Substitutions in a minibinder designed against Cas2

The target is the CRISPR-associated endoribonuclease Cas2 from Shewanella.

Target sequence: MSNHKYQFLICYDIREPRRLQKLQRLLRRHCLKLQASVYLFKGNSQAGESLRQQISQHIDRRQDDVRVYQLSLHCLCEFYGLLPWPKEIFYADLPVFRHQPLIAHAAQAK

Starting binder sequence: MKEIEYPVILIIPLSAKKEVPEIIKKKVEEAKKEGVKNIRRKVDELPRSGTIIVLITGIKPEQ

This is the structural model for those sequences.
Amino acid sequence: MSNHKYQFLICYDIREPRRLQKLQRLLRRHCLKLQASVYLFKGNSQAGESLRQQISQHIDRRQDDVRVYQLSLHCLCEFYGLLPWPKEIFYADLPVFRHQPLIAHAAQAK
Amino acid sequence: MKEIEYPVILIIPLSAKKEVPEIIKKKVEEAKKEGVKNIRRKVDELPRSGTIIVLITGIKPEQ
Repeated sequence: MSNHKYQFLICYDIREPRRLQKLQRLLRRHCLKLQASVYLFKGNSQAGESLRQQISQHIDRRQDDVRVYQLSLHCLCEFYGLLPWPKEIFYADLPVFRHQPLIAHAAQAK
Repeated sequence: MKEIEYPVILIIPLSAKKEVPEIIKKKVEEAKKEGVKNIRRKVDELPRSGTIIVLITGIKPEQ
């Protein structure tokens, strides 16, 4: 039985820099950063619902695009390109995360 | 005979947009080989963050 039953990815495009900074500050307090605009929440349903409400309070629904993808234990997440985490990331109670190189013309080292 | 959701989420940099169709084709073929039914795909683009999110979903028997 897992201590963290409720997991989702948060991906976003925020149009206004101050809203972006505030949202990023919120997400860094509650989530694991996976990529520049991709965060993972992991917790109980109450904490997850609270975070969703706080995210909603930080965005302008007319200008901003925020996507929330709820993850099951059977979800496979594959990340392409460079990650801030240079190796496979496996945490207890997370879905399977894989890091894939780009298929054709593999990305040059930056 | 229990069936479970088959969610695969691909997170792809926008700079690799030209590769997305082949990546999807490969992942859909893999899903079919695993016996996944009702395969659906959705492509979400987040141009300001430079990210493409691909959802490939369906239903398969639990292993």

All structures and outcomes here come from computational prediction, and real binding may differ.

Trial 1 makes L55F in the starting binder, which serves as the reference, and the variant underperforms in silico. On the binder's third strand, both leucine and phenylalanine rest against target Tyr69. The larger ring finds no additional partner, and the contacts do not explain the decline.

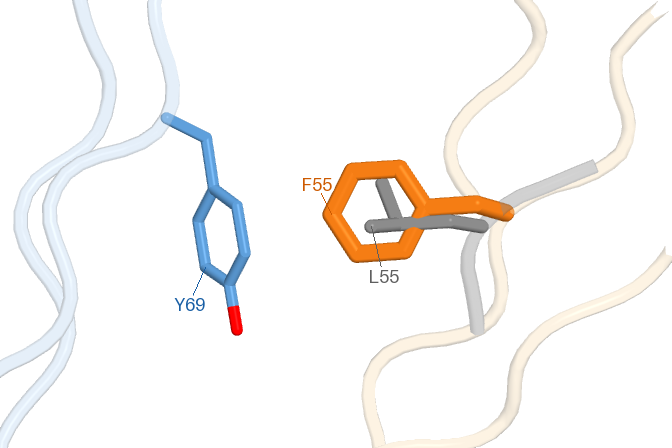
L55F beside target Tyr69, with the old side chain in gray, the new one in orange and target residues in blue. Dashes in these pictures mark polar contacts in a single prediction; the text counts only contacts that most of the models share.

Trial 2, L46F/I53L, performs on a par with the reference. On the second strand, binder Leu46 lies against target Cys11, Tyr12, Asp13 and Asp65; phenylalanine gives up Asp65 but reaches Arg67 and Tyr69. On the third strand, Leu53 keeps isoleucine's contact with target Tyr69 but loses Cys11, and binder Leu55 leaves Tyr69. Gains and losses may cancel.

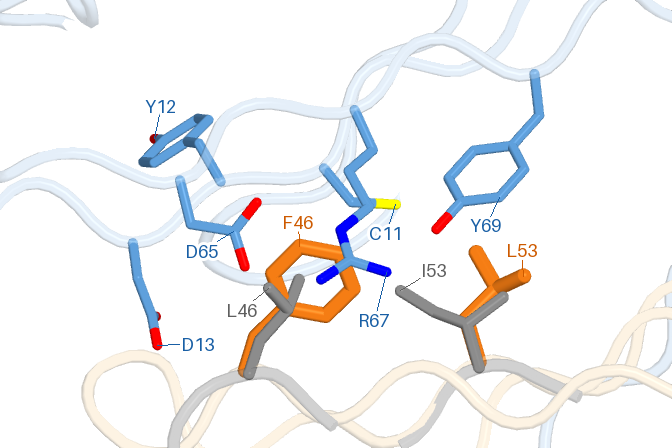
L46F/I53L with target Cys11, Tyr12, Asp13, Asp65, Arg67 and Tyr69.

In trial 3, I23F/L46K is predicted to impair binding. Phe23, in the binder's first helix, stays on target Tyr80 but exchanges Ile103 for Leu102 and His105. Lys46 forms a salt bridge with target Asp65 and loses Cys11, while binder Asp44 loses its hydrogen bond to target Tyr69. The new charge pair may be a poor trade for nonpolar contact, though either substitution could be responsible.

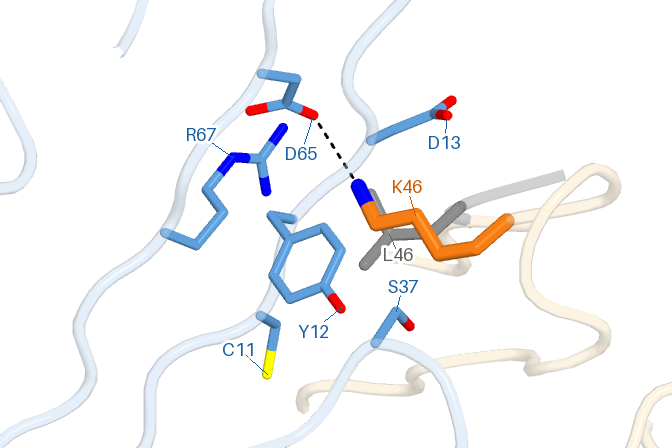
L46K with target Cys11, Tyr12, Asp13, Ser37, Asp65 and Arg67.

Trial 4 tests I12R, which underperforms the reference in silico. Binder Ile12 belongs to the first strand, which pairs with the target's backbone, and its side chain lies against target Tyr80. Arginine instead contacts Leu82 and makes backbone hydrogen bonds with Tyr80 and Leu82. The binder shifts, and its Pro7 loses the backbone bond to target Leu76. A compact hydrophobic residue at position 12 probably helps keep the strand seated.

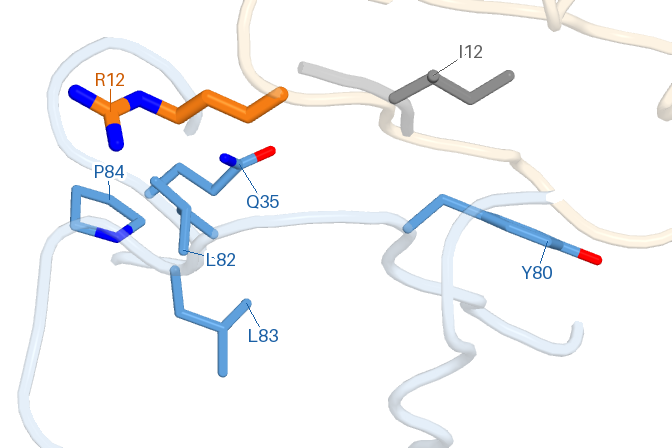
I12R, with the old binder laid onto the new pose, near target Tyr80, Leu82, Leu83 and Pro84.

Trial 5 combines K26R/L46F and is predicted to improve binding. In the first helix, binder Lys26 only grazes target Ile103, whereas arginine hydrogen bonds to Tyr80. Phe46 keeps all of leucine's partners, this time including Asp65, and adds target Arg67 and Tyr69. Binder Thr51 also settles against target Cys11. A flat ring plausibly covers this patch better than leucine, but the credit cannot be divided between the substitutions. Both are carried forward in the new reference.

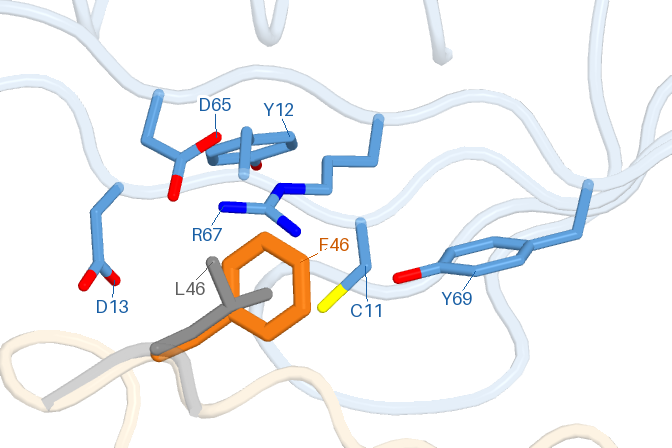
L46F with target Cys11, Tyr12, Asp13, Asp65, Arg67 and Tyr69.

With D44F/F46L, trial 6 underperforms in silico. Binder Asp44, on the second strand, forms a salt bridge with target Arg67 and a hydrogen bond with Tyr69. Phenylalanine can make neither and merely leans on Arg67. Leu46 withdraws from target Tyr12, Arg67 and Tyr69, so both substitutions thin out the same patch.

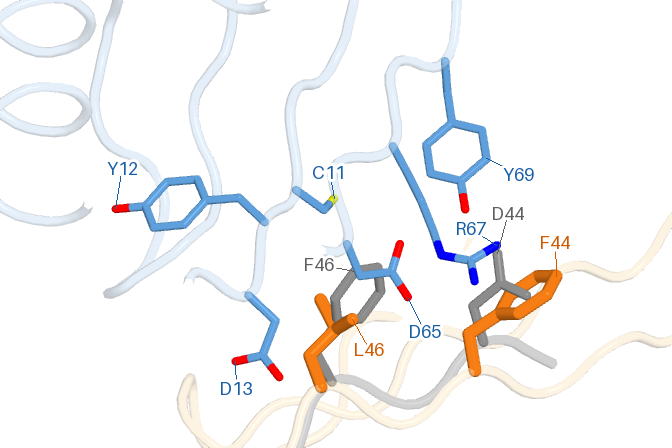
D44F/F46L with target Cys11, Tyr12, Asp13, Asp65, Arg67 and Tyr69.

Trial 7, I11L/D44Y, is predicted to impair binding severely. Leu11 preserves the first strand's backbone bonds to target Glu78 and Tyr80 and its contact with Phe79, and adds Val38. Tyr44 touches target Arg67 but loses the salt bridge and the bond to Tyr69. That loss, shared with trial 6, suggests that the carboxylate matters, although leucine's lower preference for strands could also contribute.

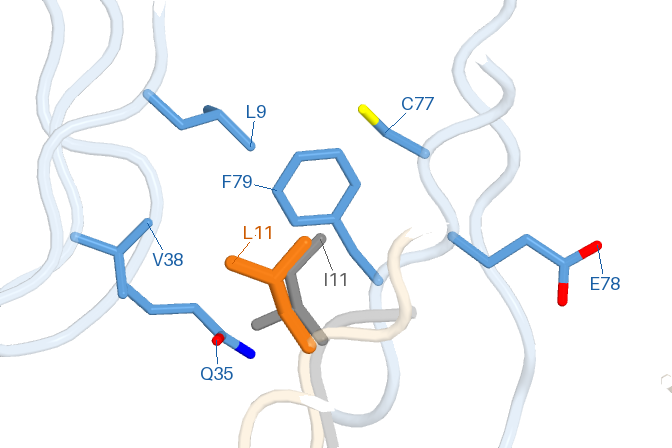
I11L with target Leu9, Gln35, Val38, Cys77, Glu78 and Phe79.

In trial 8, A16D/K18R leaves predicted binding about the same. Binder Ala16, in the loop after the first strand, touches target Leu102, while aspartate only brushes Ala104. Neither lysine nor arginine at helix position 18 has a lasting partner. Binder Glu19 loses its hydrogen bond to the backbone of target Ile103, so this edge of the interface appears forgiving.

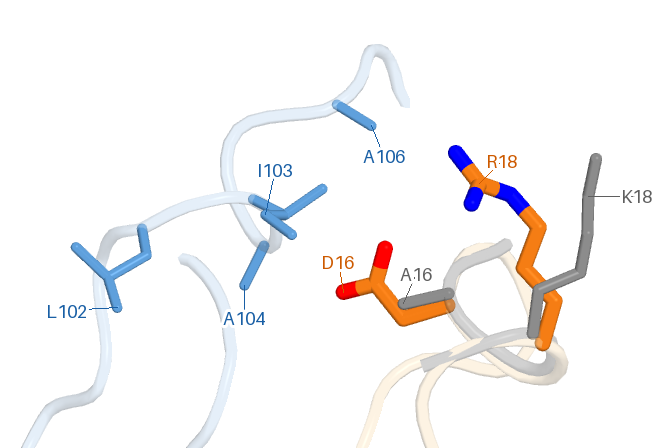
A16D/K18R near target Leu102, Ile103, Ala104 and Ala106.

Trial 9 introduces E19I and roughly matches the reference in silico. In the first helix, binder Glu19 lies along target Leu102 and Ile103 and hydrogen bonds to the Ile103 backbone. Isoleucine gives up these interactions and meets His105. Again, the exact contacts with this target loop seem to matter little.

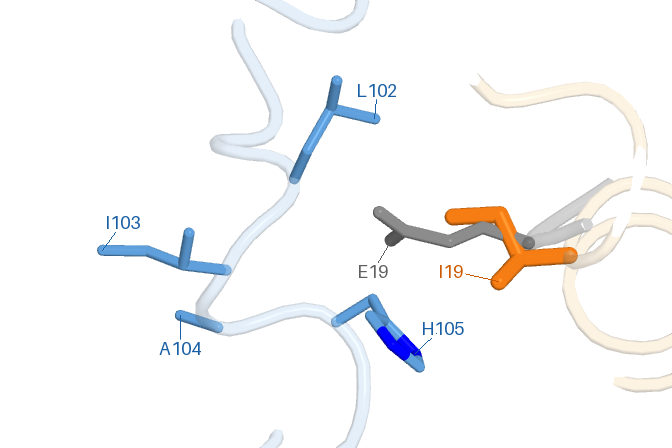
E19I with target Leu102, Ile103, Ala104 and His105.

The P13V/F46E variant of trial 10 underperforms by a wide margin in silico. The prediction cannot place it reliably on the target, so its contacts are unknown. In the reference, Pro13 ends the first strand against target Tyr80 and Leu102, and Phe46 sits beside target Asp13 and Asp65. Glutamate there would probably be repelled by those acids, though losing the rigid proline may also cost something.

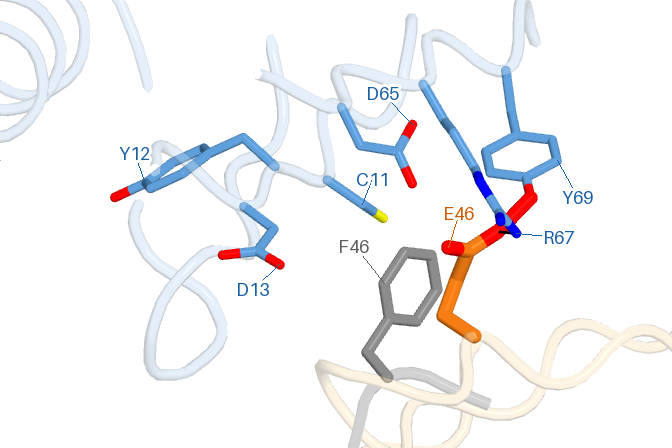
F46E with target Cys11, Tyr12, Asp13, Asp65, Arg67 and Tyr69.

Trial 11 makes E5P, which outperforms the reference in silico. Early in the first strand, binder Glu5 has no consistent partner, and proline makes only glancing contact with target His74. So small a change in contacts does not explain the gain. Proline restricts the backbone and might steady the approach to the paired strand. E5P joins K26R/L46F in the reference.

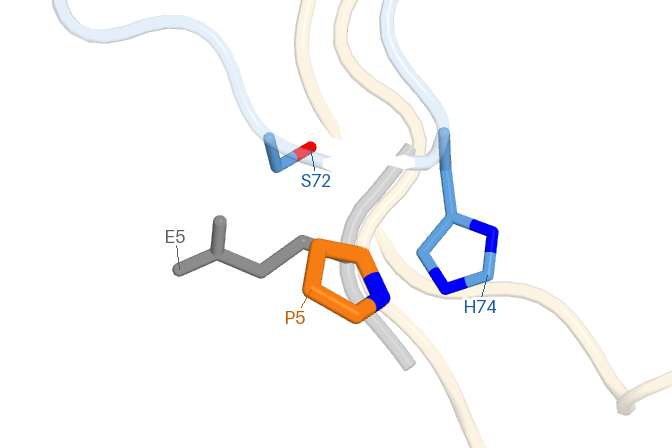
E5P near target Ser72 and His74.

For trial 12, F46W/I53K, the prediction is a large impairment of binding, with no dependable placement of the binder. In the reference, binder Phe46 and Ile53 both contact target Cys11 and Tyr69. Tryptophan may be too bulky for this shared space, and lysine would bring a charge into it, near target Arg67. Their effects cannot be separated.

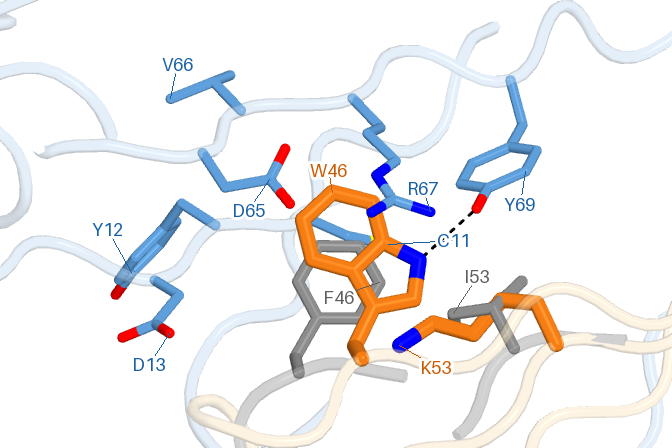
F46W/I53K with target Cys11, Tyr12, Asp13, Asp65, Arg67 and Tyr69.

Trial 13, P47H, has little effect on predicted binding. In the loop after the second strand, binder Pro47 just skims target Asp13. Histidine hydrogen bonds to Asp13 through its backbone, which now has the amide hydrogen that proline lacks. The added bond brings no evident benefit, perhaps because the loop also becomes more flexible.

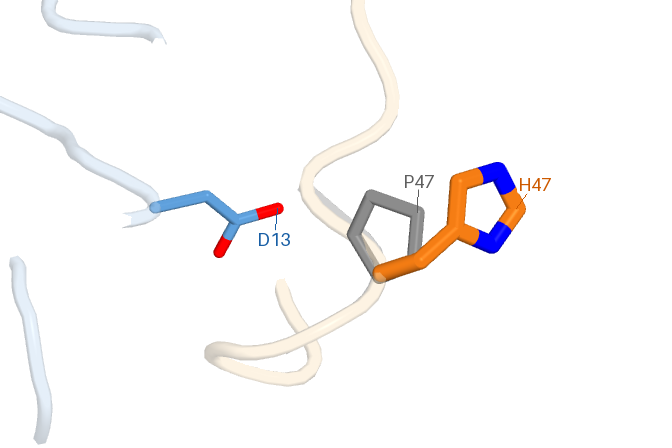
P47H beside target Asp13.

In trial 14, E45R/R48L performs much like the reference in silico. Strand position 45 is at the fringe of target Asp65 with either charge. In the loop, Leu48 keeps arginine's backbone bond to target Asp13 and its contacts with Asp13 and Arg15, while removing a positive charge next to Arg15. Relieving that apparent repulsion yields no net gain in this pairing.

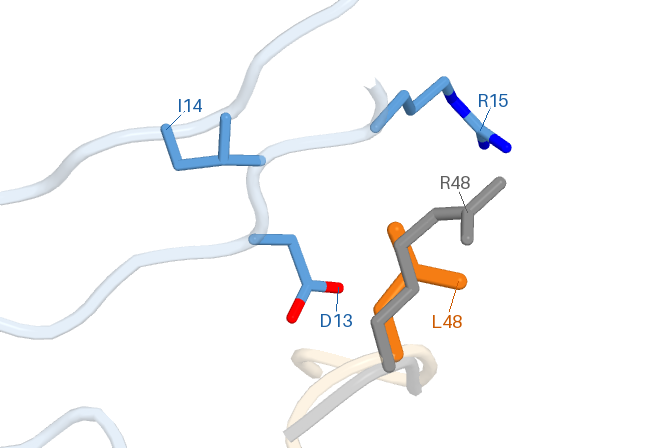
R48L with target Asp13, Ile14 and Arg15.

Trial 15 pairs P7A/I12K and is predicted to impair binding. On the first strand, Ala7 retains proline's backbone bond to target Leu76 and its contact with Cys75, but no longer reaches His74. Lys12 stays against target Tyr80, while binder Glu19 loses Leu102 and Ile103. The result fits the preference for isoleucine seen in trial 4, although alanine may share the cost.

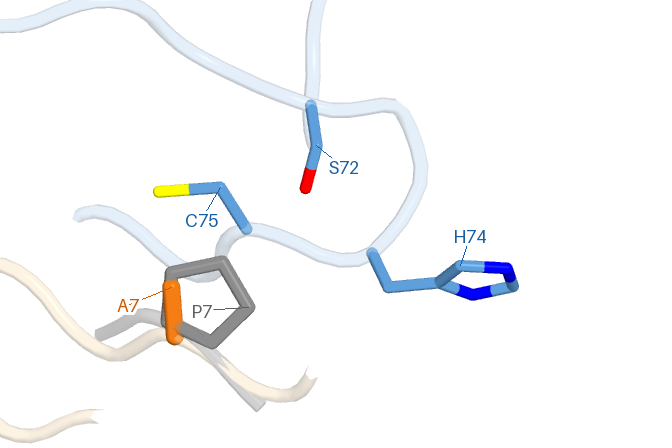
P7A with target Ser72, His74 and Cys75.

Trial 16 changes one residue, I9R, and underperforms drastically in silico. Binder Ile9 sits mid-strand, hydrogen bonding through its backbone to target Leu76 and Glu78, with its side chain against target Leu9 and Cys75. The arginine variant has no well-defined bound position. Forcing a long, charged side chain into this hydrophobic site probably disrupts the strand pairing.

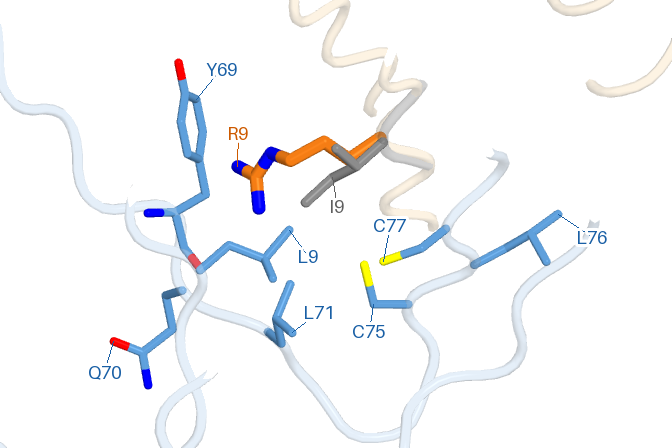
I9R, with the variant laid onto the earlier design's pose, near target Leu9, Leu71, Cys75, Leu76 and Cys77.

With R48N in trial 17, predicted binding is essentially unchanged. Asn48 keeps both the backbone bond and the contact with target Asp13, but leaves Arg15. As in trial 14, removing the positive charge is not enough to help, and the backbone bond survives a change of side chain.

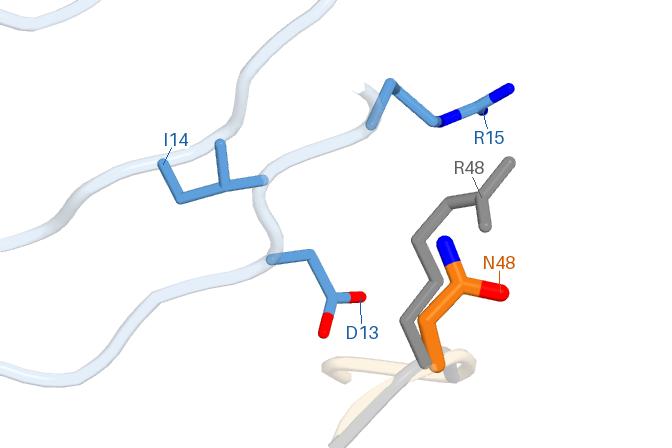
R48N with target Asp13, Ile14 and Arg15.

Trial 18, I12Y/F46L, is predicted to impair binding sharply. Tyr12 lies against target Tyr80 as isoleucine does, and Leu46 keeps phenylalanine's partners except target Tyr69. Binder Ile4 and Pro7 also lose target His74, and binder Glu19 loses Leu102. These modest changes do not fully explain the size of the drop, though the direction agrees with earlier replacements of Ile12 and Phe46.

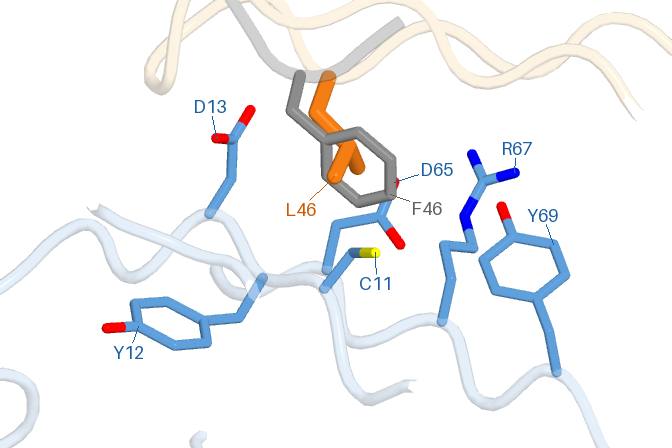
F46L with target Cys11, Tyr12, Asp13, Asp65, Arg67 and Tyr69.

In trial 19, P7Q/R48D outperforms the reference in silico. Gln7 keeps the backbone bond to target Leu76 and the contact with Cys75, and trades His74 for Leu71. Its amide also hydrogen bonds to the backbones of target Gln70 and Ser72 and to the Ser72 side chain. Asp48 turns the like-charge pairing with target Arg15 into a salt bridge and keeps the backbone bond to Asp13, despite placing an acid beside it. Either substitution could drive the gain, and both are kept.

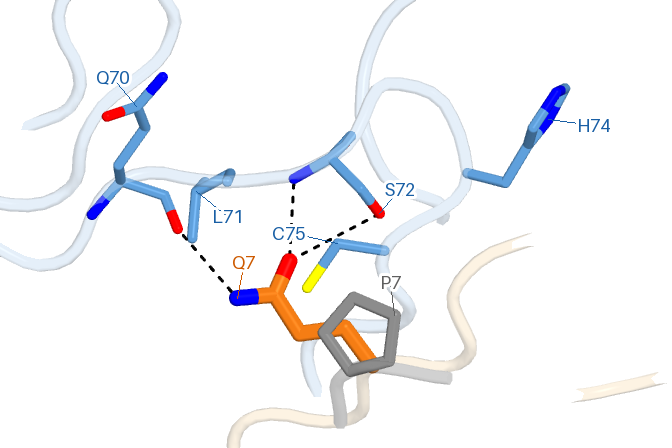
P7Q with target Gln70, Leu71, Ser72, His74 and Cys75.

The best design overall carries E5P/P7Q/K26R/L46F/R48D. It far outperforms the starting binder in silico, and its interface is predicted with confidence.

Final binder sequence: MKEIPYQVILIIPLSAKKEVPEIIKRKVEEAKKEGVKNIRRKVDEFPDSGTIIVLITGIKPEQ

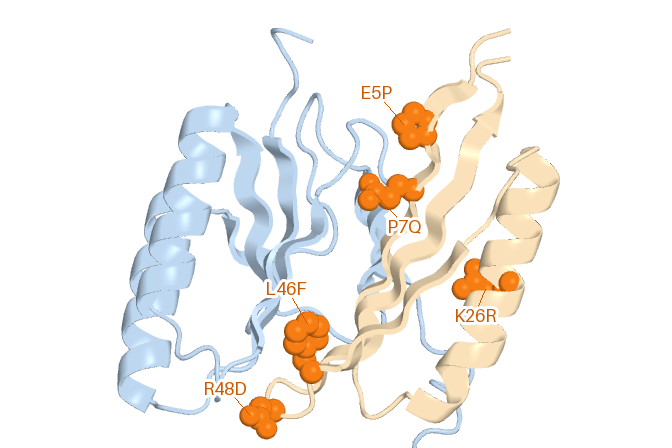
The final complex, with the target in pale blue, the binder in pale orange and side chains that differ from the start as orange spheres.

For this target, the predictions favor a binder strand paired with the backbone of target Leu76, Glu78 and Tyr80. Along it, they favor compact hydrophobic side chains, with Ile9 against target Leu9, Leu71 and Cys75, Ile11 against Phe79, and Ile12 against Tyr80. Arginine at position 9 or 12 is disfavored even on its own. Proline is preferred to glutamate at position 5, and the best design uses Gln7 to hydrogen bond with target Gln70 and Ser72. From the helix, Arg26 bonds to target Tyr80 and Lys27 pairs with Glu78.

Around target Cys11, Asp13, Arg67 and Tyr69, the predictions favor Phe46 and hydrophobic Ile53, flanked by Asp44 facing target Arg67 and Asp48 facing Arg15. The evidence here comes mostly from paired substitutions, but it argues against an aromatic residue at 44, a charge or tryptophan at 46, and lysine at 53. Phenylalanine at 55 is disfavored by itself. Binder positions 16, 18, 19, 45 and 47 tolerate the substitutions tried, with no predicted gain.